Client: The target is a bacterial antibiotic biosynthesis monooxygenase: MVIQYVRYKIEKEDAEKFIAAHRKASEELDNSEVCLGHELTQCEEDPERFILRIEWSSVEDHMNGFRKSVQFRKVFEQIGFFLDAVEEMNHYHLTDIASRRAKGNDIPLSGV

The starting antibody Fv is: VH: EVQLLESGGDLIQPGGSLRLSCAASGVTLSDYKTSWVRQAPGKGLEWVSIIKTGGRTNYADSVKGRFTISRDNSKNTLYLQMHSLRAEDTAVYYCARYFADTLMDVWGKGTTVTVSS VL: DIVMTQSPSFLSASVGDRVTITCRASQGIGDTLAWYQQKPGKAPKLLIQAIDYLQSGVPSRFSGSGSGTEFTLTISSLQPEDFATYYCQQSFGGRSTFGQGTKVEIK

Predicted structure:
């Protein structure tokens, strides 16, 4: 499993369109077996900044599987307009360094 | 049918000024990002400038401070105001509409600027 | 600005040949890479965006690949109408640059 981080700088008047486009793209990501999770976050200090975090089963499954799929074409039709706003786009492997404060050991790790 | 038509190219002396226009039909320019791209005789493509839907602009280093991109929404027209022209600014100037990412899917026919003494 | 370097600058090939054009970026550009075709006297035509996303109406013999700083346009079986100049373009961070072009000529 790898994590893709995509950092965007989105003009203020495009922010609603960007979020709406991502909401539609999220439906297509949910239809992919190799997309294990995703989230879109907005920077507190600078509302023009967003980070998309996508969990892929592997870099190969992303680049040689998903990107050749109908789901990718539909995602691209929604968010491709914003690719010139990308400031960073890379895949990261998890280290064993991770922690979440839990009470009673029942808090699920999913859905941040 | 979407069309872009550039005009305003001319022969001009170094140090001169010129304003290029790009009239659009079949599309509302303010809904899209639009750019100027130039091509010197026998040379490759060079991106010049972009104006985004919100009016924010960016420029290539080679023209920054000398060129200004603008859009008149009431005339559905893109402009490139050029000052302090140099011989290396000699080129065919295209306007192009973006649809997605680097997708310049509609291009004009170009207008020629020649800067010589 | 990010420098885009294409190789080769010129390529001579026969109809039916597999043609490969390479584009190298001076730094990582993510997937903000596009490929254009230009014929003499014509405006450029977009072929591929986002490294490997083929535009509608572009023949399937065209394909793109690559990541990071190295990118490739491939024509699997060259046709007479493919003799043209090809450009890569990056648009990372809201600024753009083109490669210097690769002219594909008939052998």
């Amino acid at each position: 499993m790898v994590i893709q981080y995509v950092r965007y700088k989105i003009e203020k008047e495009d922010a609603e369109k960007f979020i709406a486009a991502h909401r539609k793209a999220s439906e297509e990501l949910d239809n992919s077996e190799v997309c294990l999770g995703h989230e879109l976050t907005q920077c507190e200090e600078d509302p023009e900044r967003f980070i998309l975090r996508i969990e892929w089963s592997s870099v190969e499954d992303h680049m040689n599987g998903f990107r050749k799929s109908v789901q990718f074409r539909k995602v691209f039709e929604q968010i491709g307009f914003f690719l010139d706003a990308v400031e960073e786009m890379n895949h990261y492997h998890l280290t064993d360094i991770a922690s979440r404060r839990a009470k009673g050991n029942d808090i699920p790790l999913s859905g941040v | 049918e979407v069309q872009l038509l550039e005009s305003g190219g001319d022969l001009i002396q170094p140090g001169g000024s010129l304003r290029l226009s790009c009239a659009a039909s079949g599309v509302t320019l303010s809904d899209y990002k639009t750019s100027w791209v130039r091509q010197a005789p026998g040379k490759g493509l060079e991106w010049v400038s972009i104006i985004k839907t919100g009016g924010r602009t960016n420029y290539a280093d080679s023209v920054k401070g000398r060129f200004t991109i603008s859009r008149d929404n009431s005339k559905n027209t893109l402009y490139l105001q050029m000052h302090s022209l140099r011989a290396e600014d000699t080129a065919v100037y295209y306007c192009a509409r973006y649809f997605a990412d680097t997708l310049m899917d509609v291009w004009g026919k170009g207008t020629t600027v020649t800067v010589s003494s | 600005d990010i420098v885009m370097t294409q190789s080769p600058s010129f390529l001579s090939a026969s109809v039916g040949d597999r043609v490969t054009i390479t584009c190298r970026a001076s730094q990582g550009i993510g997937d903000t890479l596009a490929w254009y075709q230009q014929k003499p006297g014509k405006a450029p035509k977009l072929l591929i965006q986002a490294i490997d996303y083929l535009q509608s109406g572009v023949p399937s013999r065209f394909s793109g690949s690559g990541s990071g700083t190295e990118f490739t346009l491939t024509i699997s079986s060259l046709q007479p109408e493919d003799f043209a100049t090809y450009y890569c373009q990056q648009s990372f961070g809201g600024r753009s640059t083109f490669g210097q072009g690769t002219k594909v000529e008939i052998k």

Where do they meet?

Consultant: The site combines acidic target residues, including E11, D14, E48 and D84, with aromatic F76 and F81 and basic R67. H: and L: mark the binder's heavy and light chains, each numbered sequentially; unprefixed residues are the target's. Every structure and outcome here comes from computation, with nothing measured.

Client: What does H:R56->Y do in CDR-H2?

Consultant: It is predicted to destabilize the complex relative to the starting design, our baseline. The arginine lies against E11 and forms a salt bridge with E48. Tyrosine lacks the charge for that pairing, a likely cause, though the mutant cannot be placed reliably.

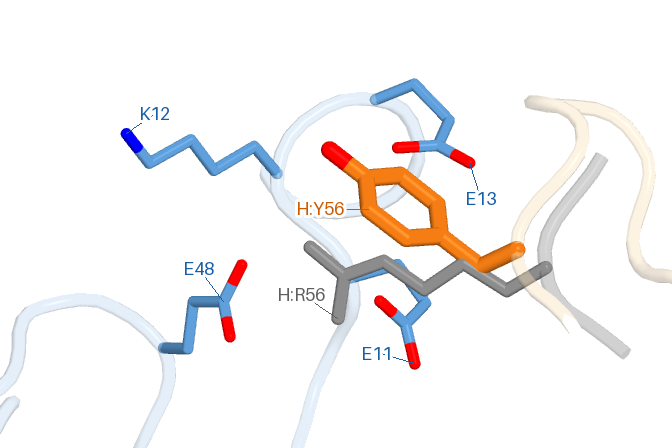
H:R56->Y is shown near E11 and E48, with the old side chain gray, the new one orange and target residues blue. In every panel, a dashed line is a polar contact in that particular model; the discussion ignores those that don't recur across predictions.

Client: And L:Y53->M + L:F92->W, in CDR-L2 and CDR-L3?

Consultant: The predicted effect is negative. L:Y53 rests against F72, R73 and F76, and L:F92 against E87 and E88. Methionine gives up a ring beside target aromatics, while tryptophan adds bulk beside a strand. Either could hurt, and the new contacts are uncertain.

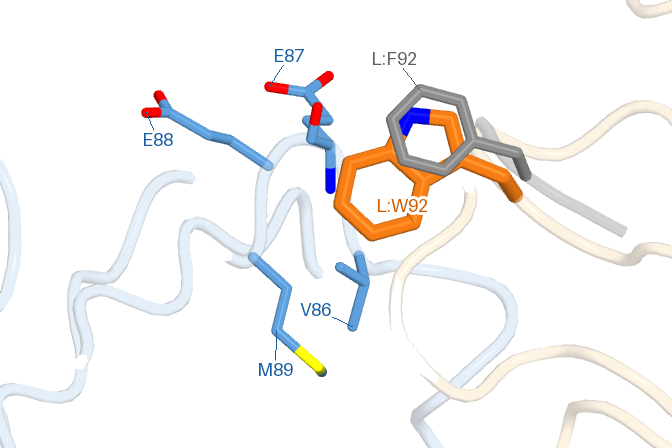
L:F92->W is overlaid on the baseline pose beside E87 and E88.

Client: What about L:Y53->W + L:S91->D, in the same loops?

Consultant: This pair is also predicted to destabilize the complex, and yields no dependable pose. Tryptophan may fit the tyrosine's space poorly. L:S91 grazes D84, so aspartate there could bring two negative charges together.

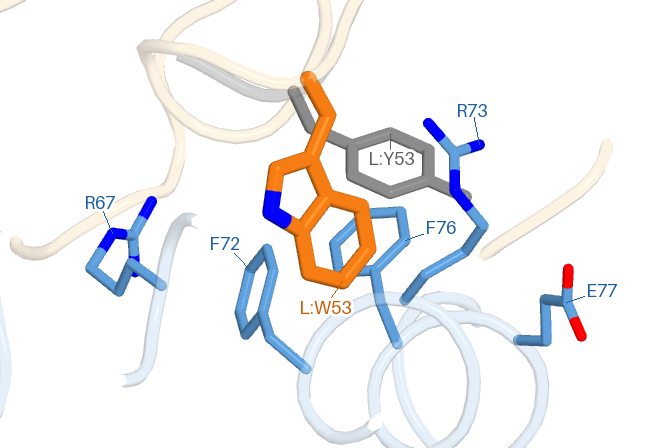
L:Y53->W is overlaid on the baseline pose near F72, R73 and F76.

Client: How does H:G54->H + L:F92->Y fare?

Consultant: Its predicted effect is negative. H:G54 in CDR-H2 skims E11 and E13, where histidine might crowd the loop. Tyrosine adds a hydroxyl to the ring beside E87 and E88. With the mutant's placement unresolved, neither explanation is secure.

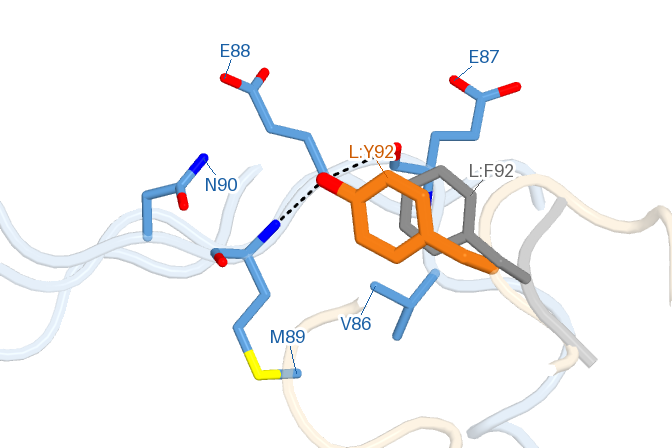
L:F92->Y appears beside V86, E87 and E88.

Client: And H:T53->K + H:R56->N, both in CDR-H2?

Consultant: Together they are predicted to destabilize the complex. They remove the threonine that hydrogen-bonds to D14 and the arginine that pairs with E48. The added lysine apparently cannot compensate, although where it settles is unclear.

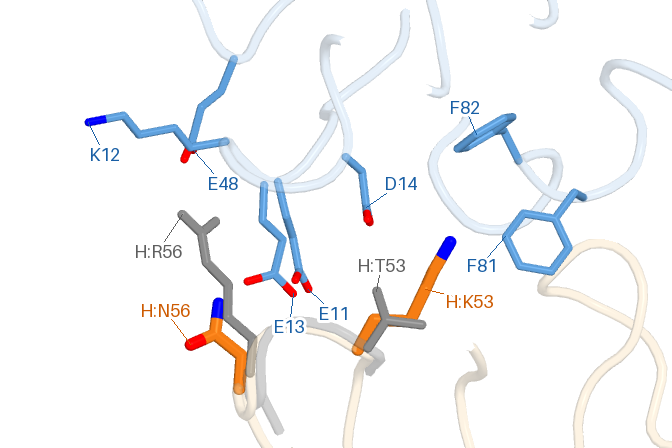
H:T53->K + H:R56->N is shown with E11, D14 and E48.

Client: What happens with L:I51->V + L:D52->K in CDR-L2?

Consultant: The prediction is negative. L:I51 only brushes R67, whereas L:D52 forms a salt bridge with it. Reversing that charge plausibly turns attraction into repulsion, but there is no trustworthy mutant structure, and valine may contribute.

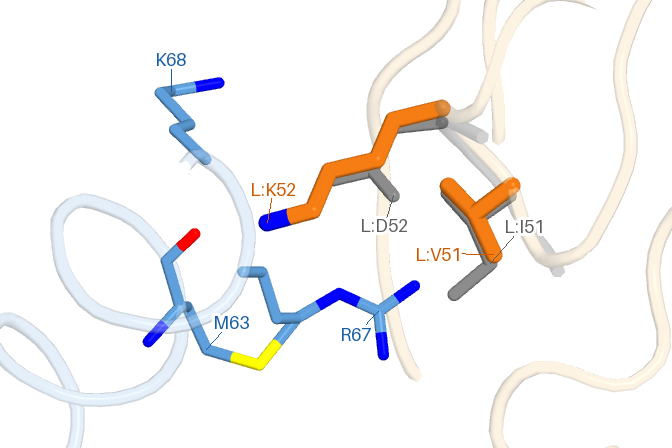
L:I51->V + L:D52->K is overlaid on the baseline pose near M63, R67 and K68.

Client: What of H:A100->W + L:Y53->Q?

Consultant: Destabilization is predicted. H:A100 in CDR-H3 lightly meets G80 and F81, where tryptophan may be too large. Glutamine removes the ring lying against F72, R73 and F76. Both are only possible causes, since the mutant's arrangement is uncertain.

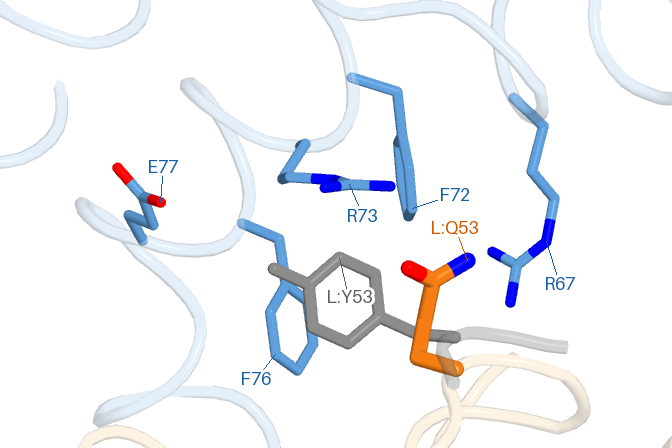
L:Y53->Q appears with F72, R73 and F76.

Client: And H:K52->G in CDR-H2?

Consultant: The predicted effect is neutral, so the baseline stays. Lysine lies against E11, while glycine hardly reaches it. That side-chain contact seems to contribute little overall, despite the opposite charges.

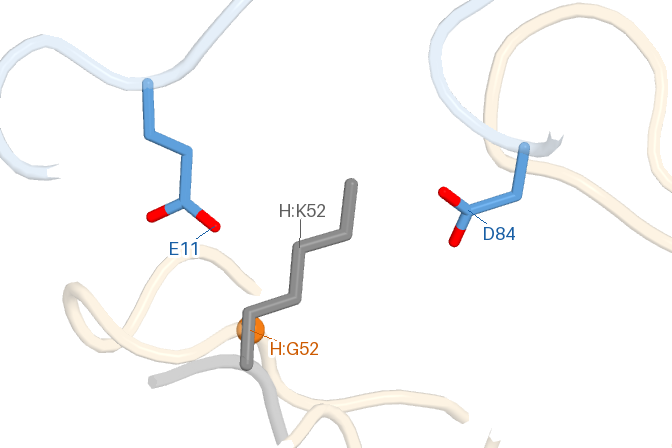
H:K52->G is shown with E11 and D84.

Client: How about H:G54->S + L:G93->Y?

Consultant: This mutant is predicted to destabilize the complex. L:G93 in CDR-L3 makes a backbone-to-backbone hydrogen bond with V86, and H:G54 sits at the edge of E11 and E13. Glycine permits backbone shapes that other residues resist, so either substitution might distort its loop. No reliable pose settles which.

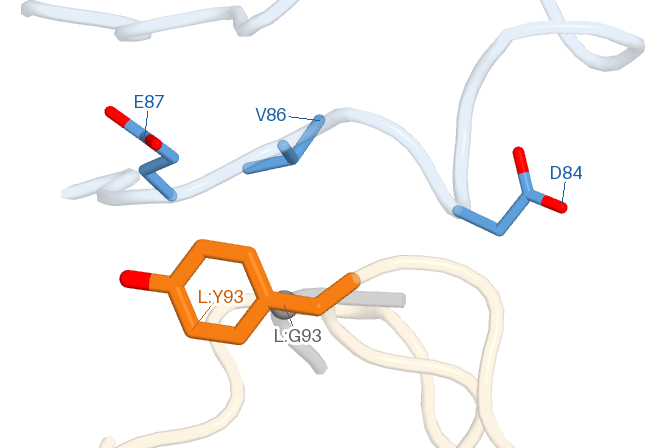
L:G93->Y appears beside D84, V86 and E87.

Client: What does H:K33->N + L:T32->N do, in CDR-H1 and CDR-L1?

Consultant: It has a negative predicted effect. H:K33 nestles against F81 and D84, hydrogen-bonding to the former's backbone and forming a salt bridge with the latter. L:T32 merely grazes L83. The new contacts are unknown, but a short, neutral asparagine probably cannot do the lysine's work.

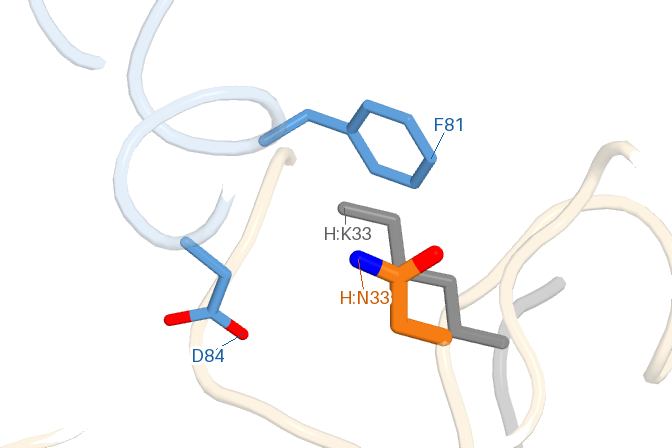
H:K33->N is shown with F81 and D84.

Client: And L:F92->I alone?

Consultant: It is predicted to stabilize the complex and becomes the baseline. Phenylalanine contacts E87 and E88; isoleucine keeps only E87. A smaller aliphatic side chain may sit more comfortably against this strand, though the contacts alone do not explain the gain.

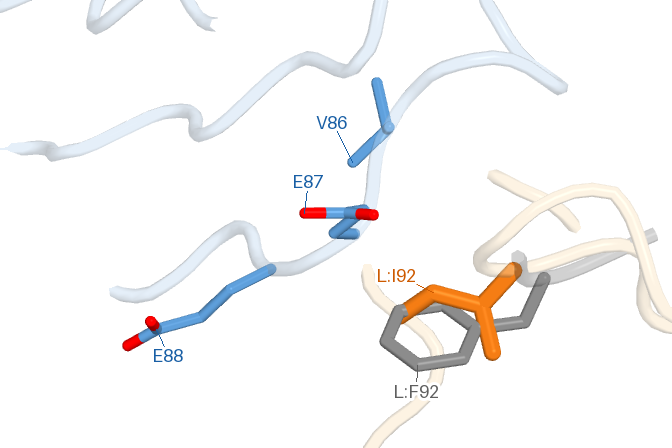
L:F92->I appears beside V86, E87 and E88.

Client: On that baseline, what about H:K52->G + L:R95->K?

Consultant: The predicted effect is positive, and both substitutions carry forward. Glycine again gives up most contact with E11, and neither residue at L:95 in CDR-L3 steadily touches the target. H:K33 also loses its hydrogen bond to F81, so the contacts offer no clear reason. H:K52->G alone is neutral on the starting design, but the changed background prevents crediting L:R95->K by itself.

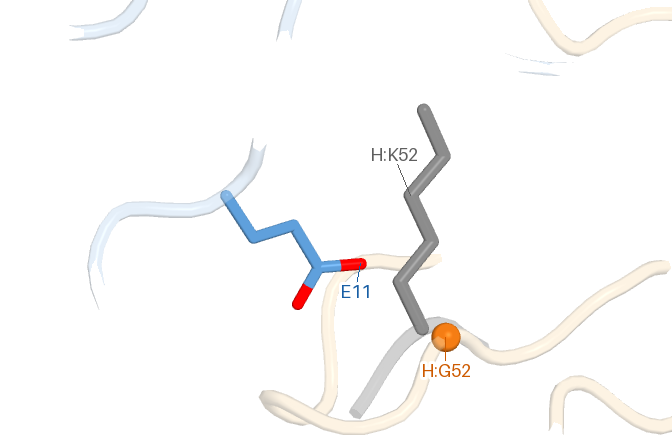
H:K52->G is shown beside E11.

Client: What comes of H:L29->S + L:I92->L?

Consultant: The pair is predicted to stabilize the complex greatly, making it the baseline. Leucine at L:92 reaches V86 as well as E87. H:29 in CDR-H1 has no lasting target contact before or after, yet nearby H:D31 gains packing and a salt bridge with K17, while approaching the like-charged D14. H:T53 loses its hydrogen bond to D14, and H:R56 is no longer close to the positive K9. Better strand packing and shifted heavy-chain loops could both contribute; neither substitution is isolated.

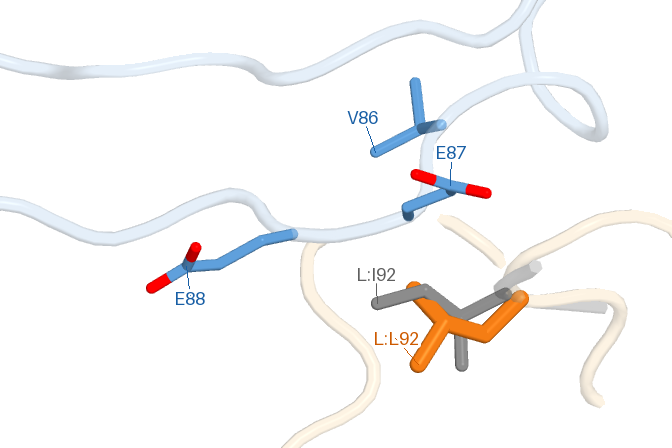
L:I92->L appears with V86, E87 and E88.

Client: And H:T53->R + H:R56->Q?

Consultant: The predicted effect is strongly negative. Where threonine only skims E11, D14 and F81, arginine forms a salt bridge with D14 but also approaches the positive K17. Glutamine at H:56 retains the packing and backbone hydrogen bond with E11, yet loses the E48 salt bridge. Elsewhere, H:D31 comes away from F81, and L:G93 loses its backbone bond to D84. Every mutant replacing H:R56 fares worse, suggesting that the E48 pairing matters.

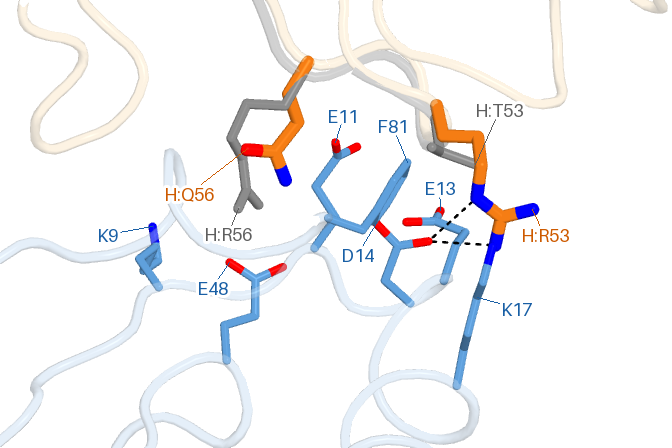
H:T53->R + H:R56->Q is shown with E11, D14, K17 and E48.

Client: What about L:D31->E in CDR-L1?

Consultant: Predicted stability is essentially unchanged, and the baseline keeps aspartate. Both acids pair with R67 and lie against M89. The longer glutamate adds a hydrogen bond to Q4, while H:D31 loses both its F81 packing and its proximity to D14. Retaining the charge may matter more than length here.

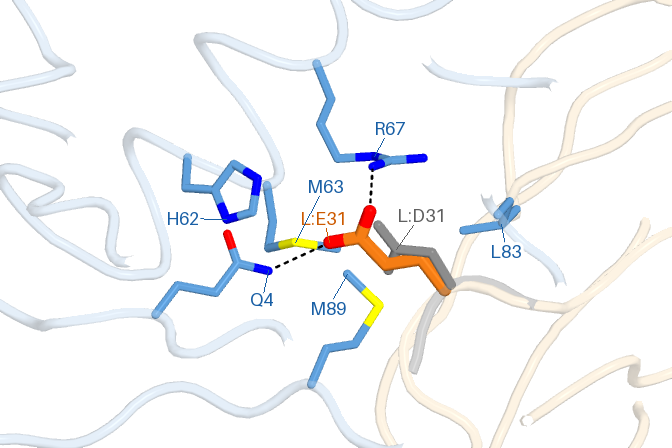
L:D31->E appears with Q4, R67 and M89.

Client: And its neighbor, L:G30->K?

Consultant: That is predicted to destabilize the complex severely. Lysine, like glycine, scarcely meets M89. Across the interface, H:L103 loses packing with G80, and H:D31 moves away from F81 and D14. Replacing glycine may alter the loop and the binder's seating, although these changes hardly explain so large an effect.

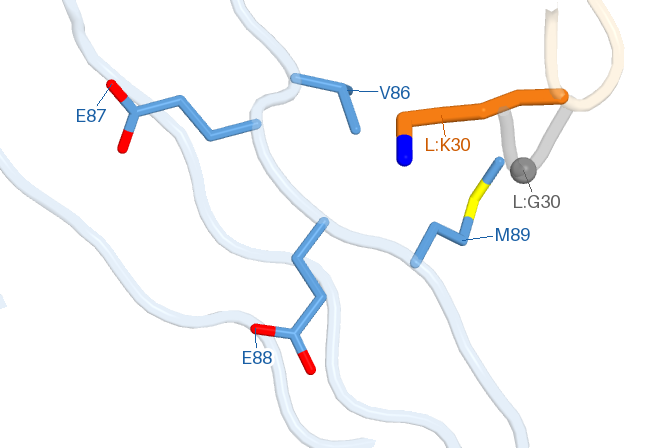
L:G30->K is shown near E87, E88 and M89.

Client: How does H:T53->I + H:Y98->A fare?

Consultant: Its predicted effect is negative. Isoleucine packs more fully against D14 and F81 than threonine does, but alanine in CDR-H3 surrenders most of the tyrosine's contact with F81. H:D31 also withdraws from F81 and D14. Lost aromatic packing may outweigh the gain, or isoleucine may suit the charged D14 poorly.

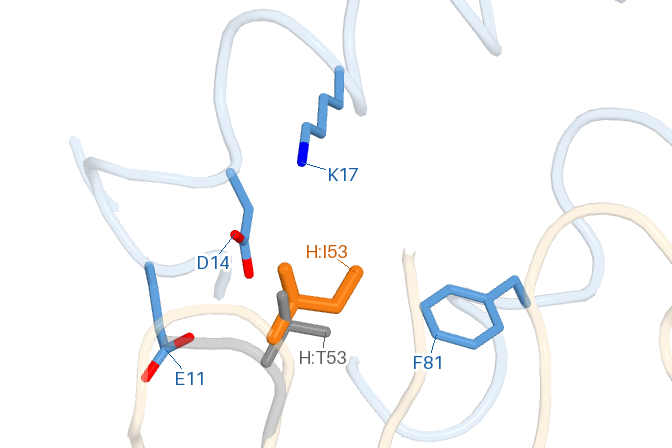
H:T53->I appears with D14, K17 and F81.

Client: Which design comes out best overall?

Consultant: The one carrying H:L29->S + H:K52->G + L:F92->L + L:R95->K: VH: EVQLLESGGDLIQPGGSLRLSCAASGVTSSDYKTSWVRQAPGKGLEWVSIIGTGGRTNYADSVKGRFTISRDNSKNTLYLQMHSLRAEDTAVYYCARYFADTLMDVWGKGTTVTVSS VL: DIVMTQSPSFLSASVGDRVTITCRASQGIGDTLAWYQQKPGKAPKLLIQAIDYLQSGVPSRFSGSGSGTEFTLTISSLQPEDFATYYCQQSLGGKSTFGQGTKVEIK

Its complex is predicted to be far more stable than the starting one, and its interface is modelled with confidence.

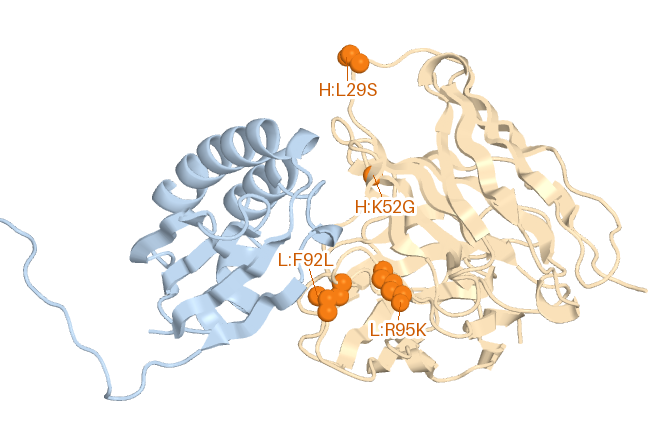
The whole final complex shows the target pale blue, the binder pale orange and side chains differing from the start as orange spheres.

Client: So what does this target want from a binder?

Consultant: The predictions favor precisely placed opposite charges: H:K33 for D84, H:R56 for E48, H:D31 for K17, and acids at L:31 and L:52 for R67. They favor aromatic and nonpolar cover for F76 and F81, supplied by L:Y53, H:Y98, H:A100 and H:L103. Along D84 to E87, they favor an aliphatic residue at L:92, leucine in the best design, followed by L:G93 and L:G94 making backbone hydrogen bonds.

H:52 can do without its side chain, and L:31 accepts either acid. The predictions argue against lysine at L:30 and against removing the charge at H:56. Less certainly, because the evidence comes from paired substitutions, they disfavor losing the H:K33 or L:D52 salt bridges, replacing L:Y53 or H:Y98, enlarging the ring at L:92, and adding side chains at H:G54 or L:G93.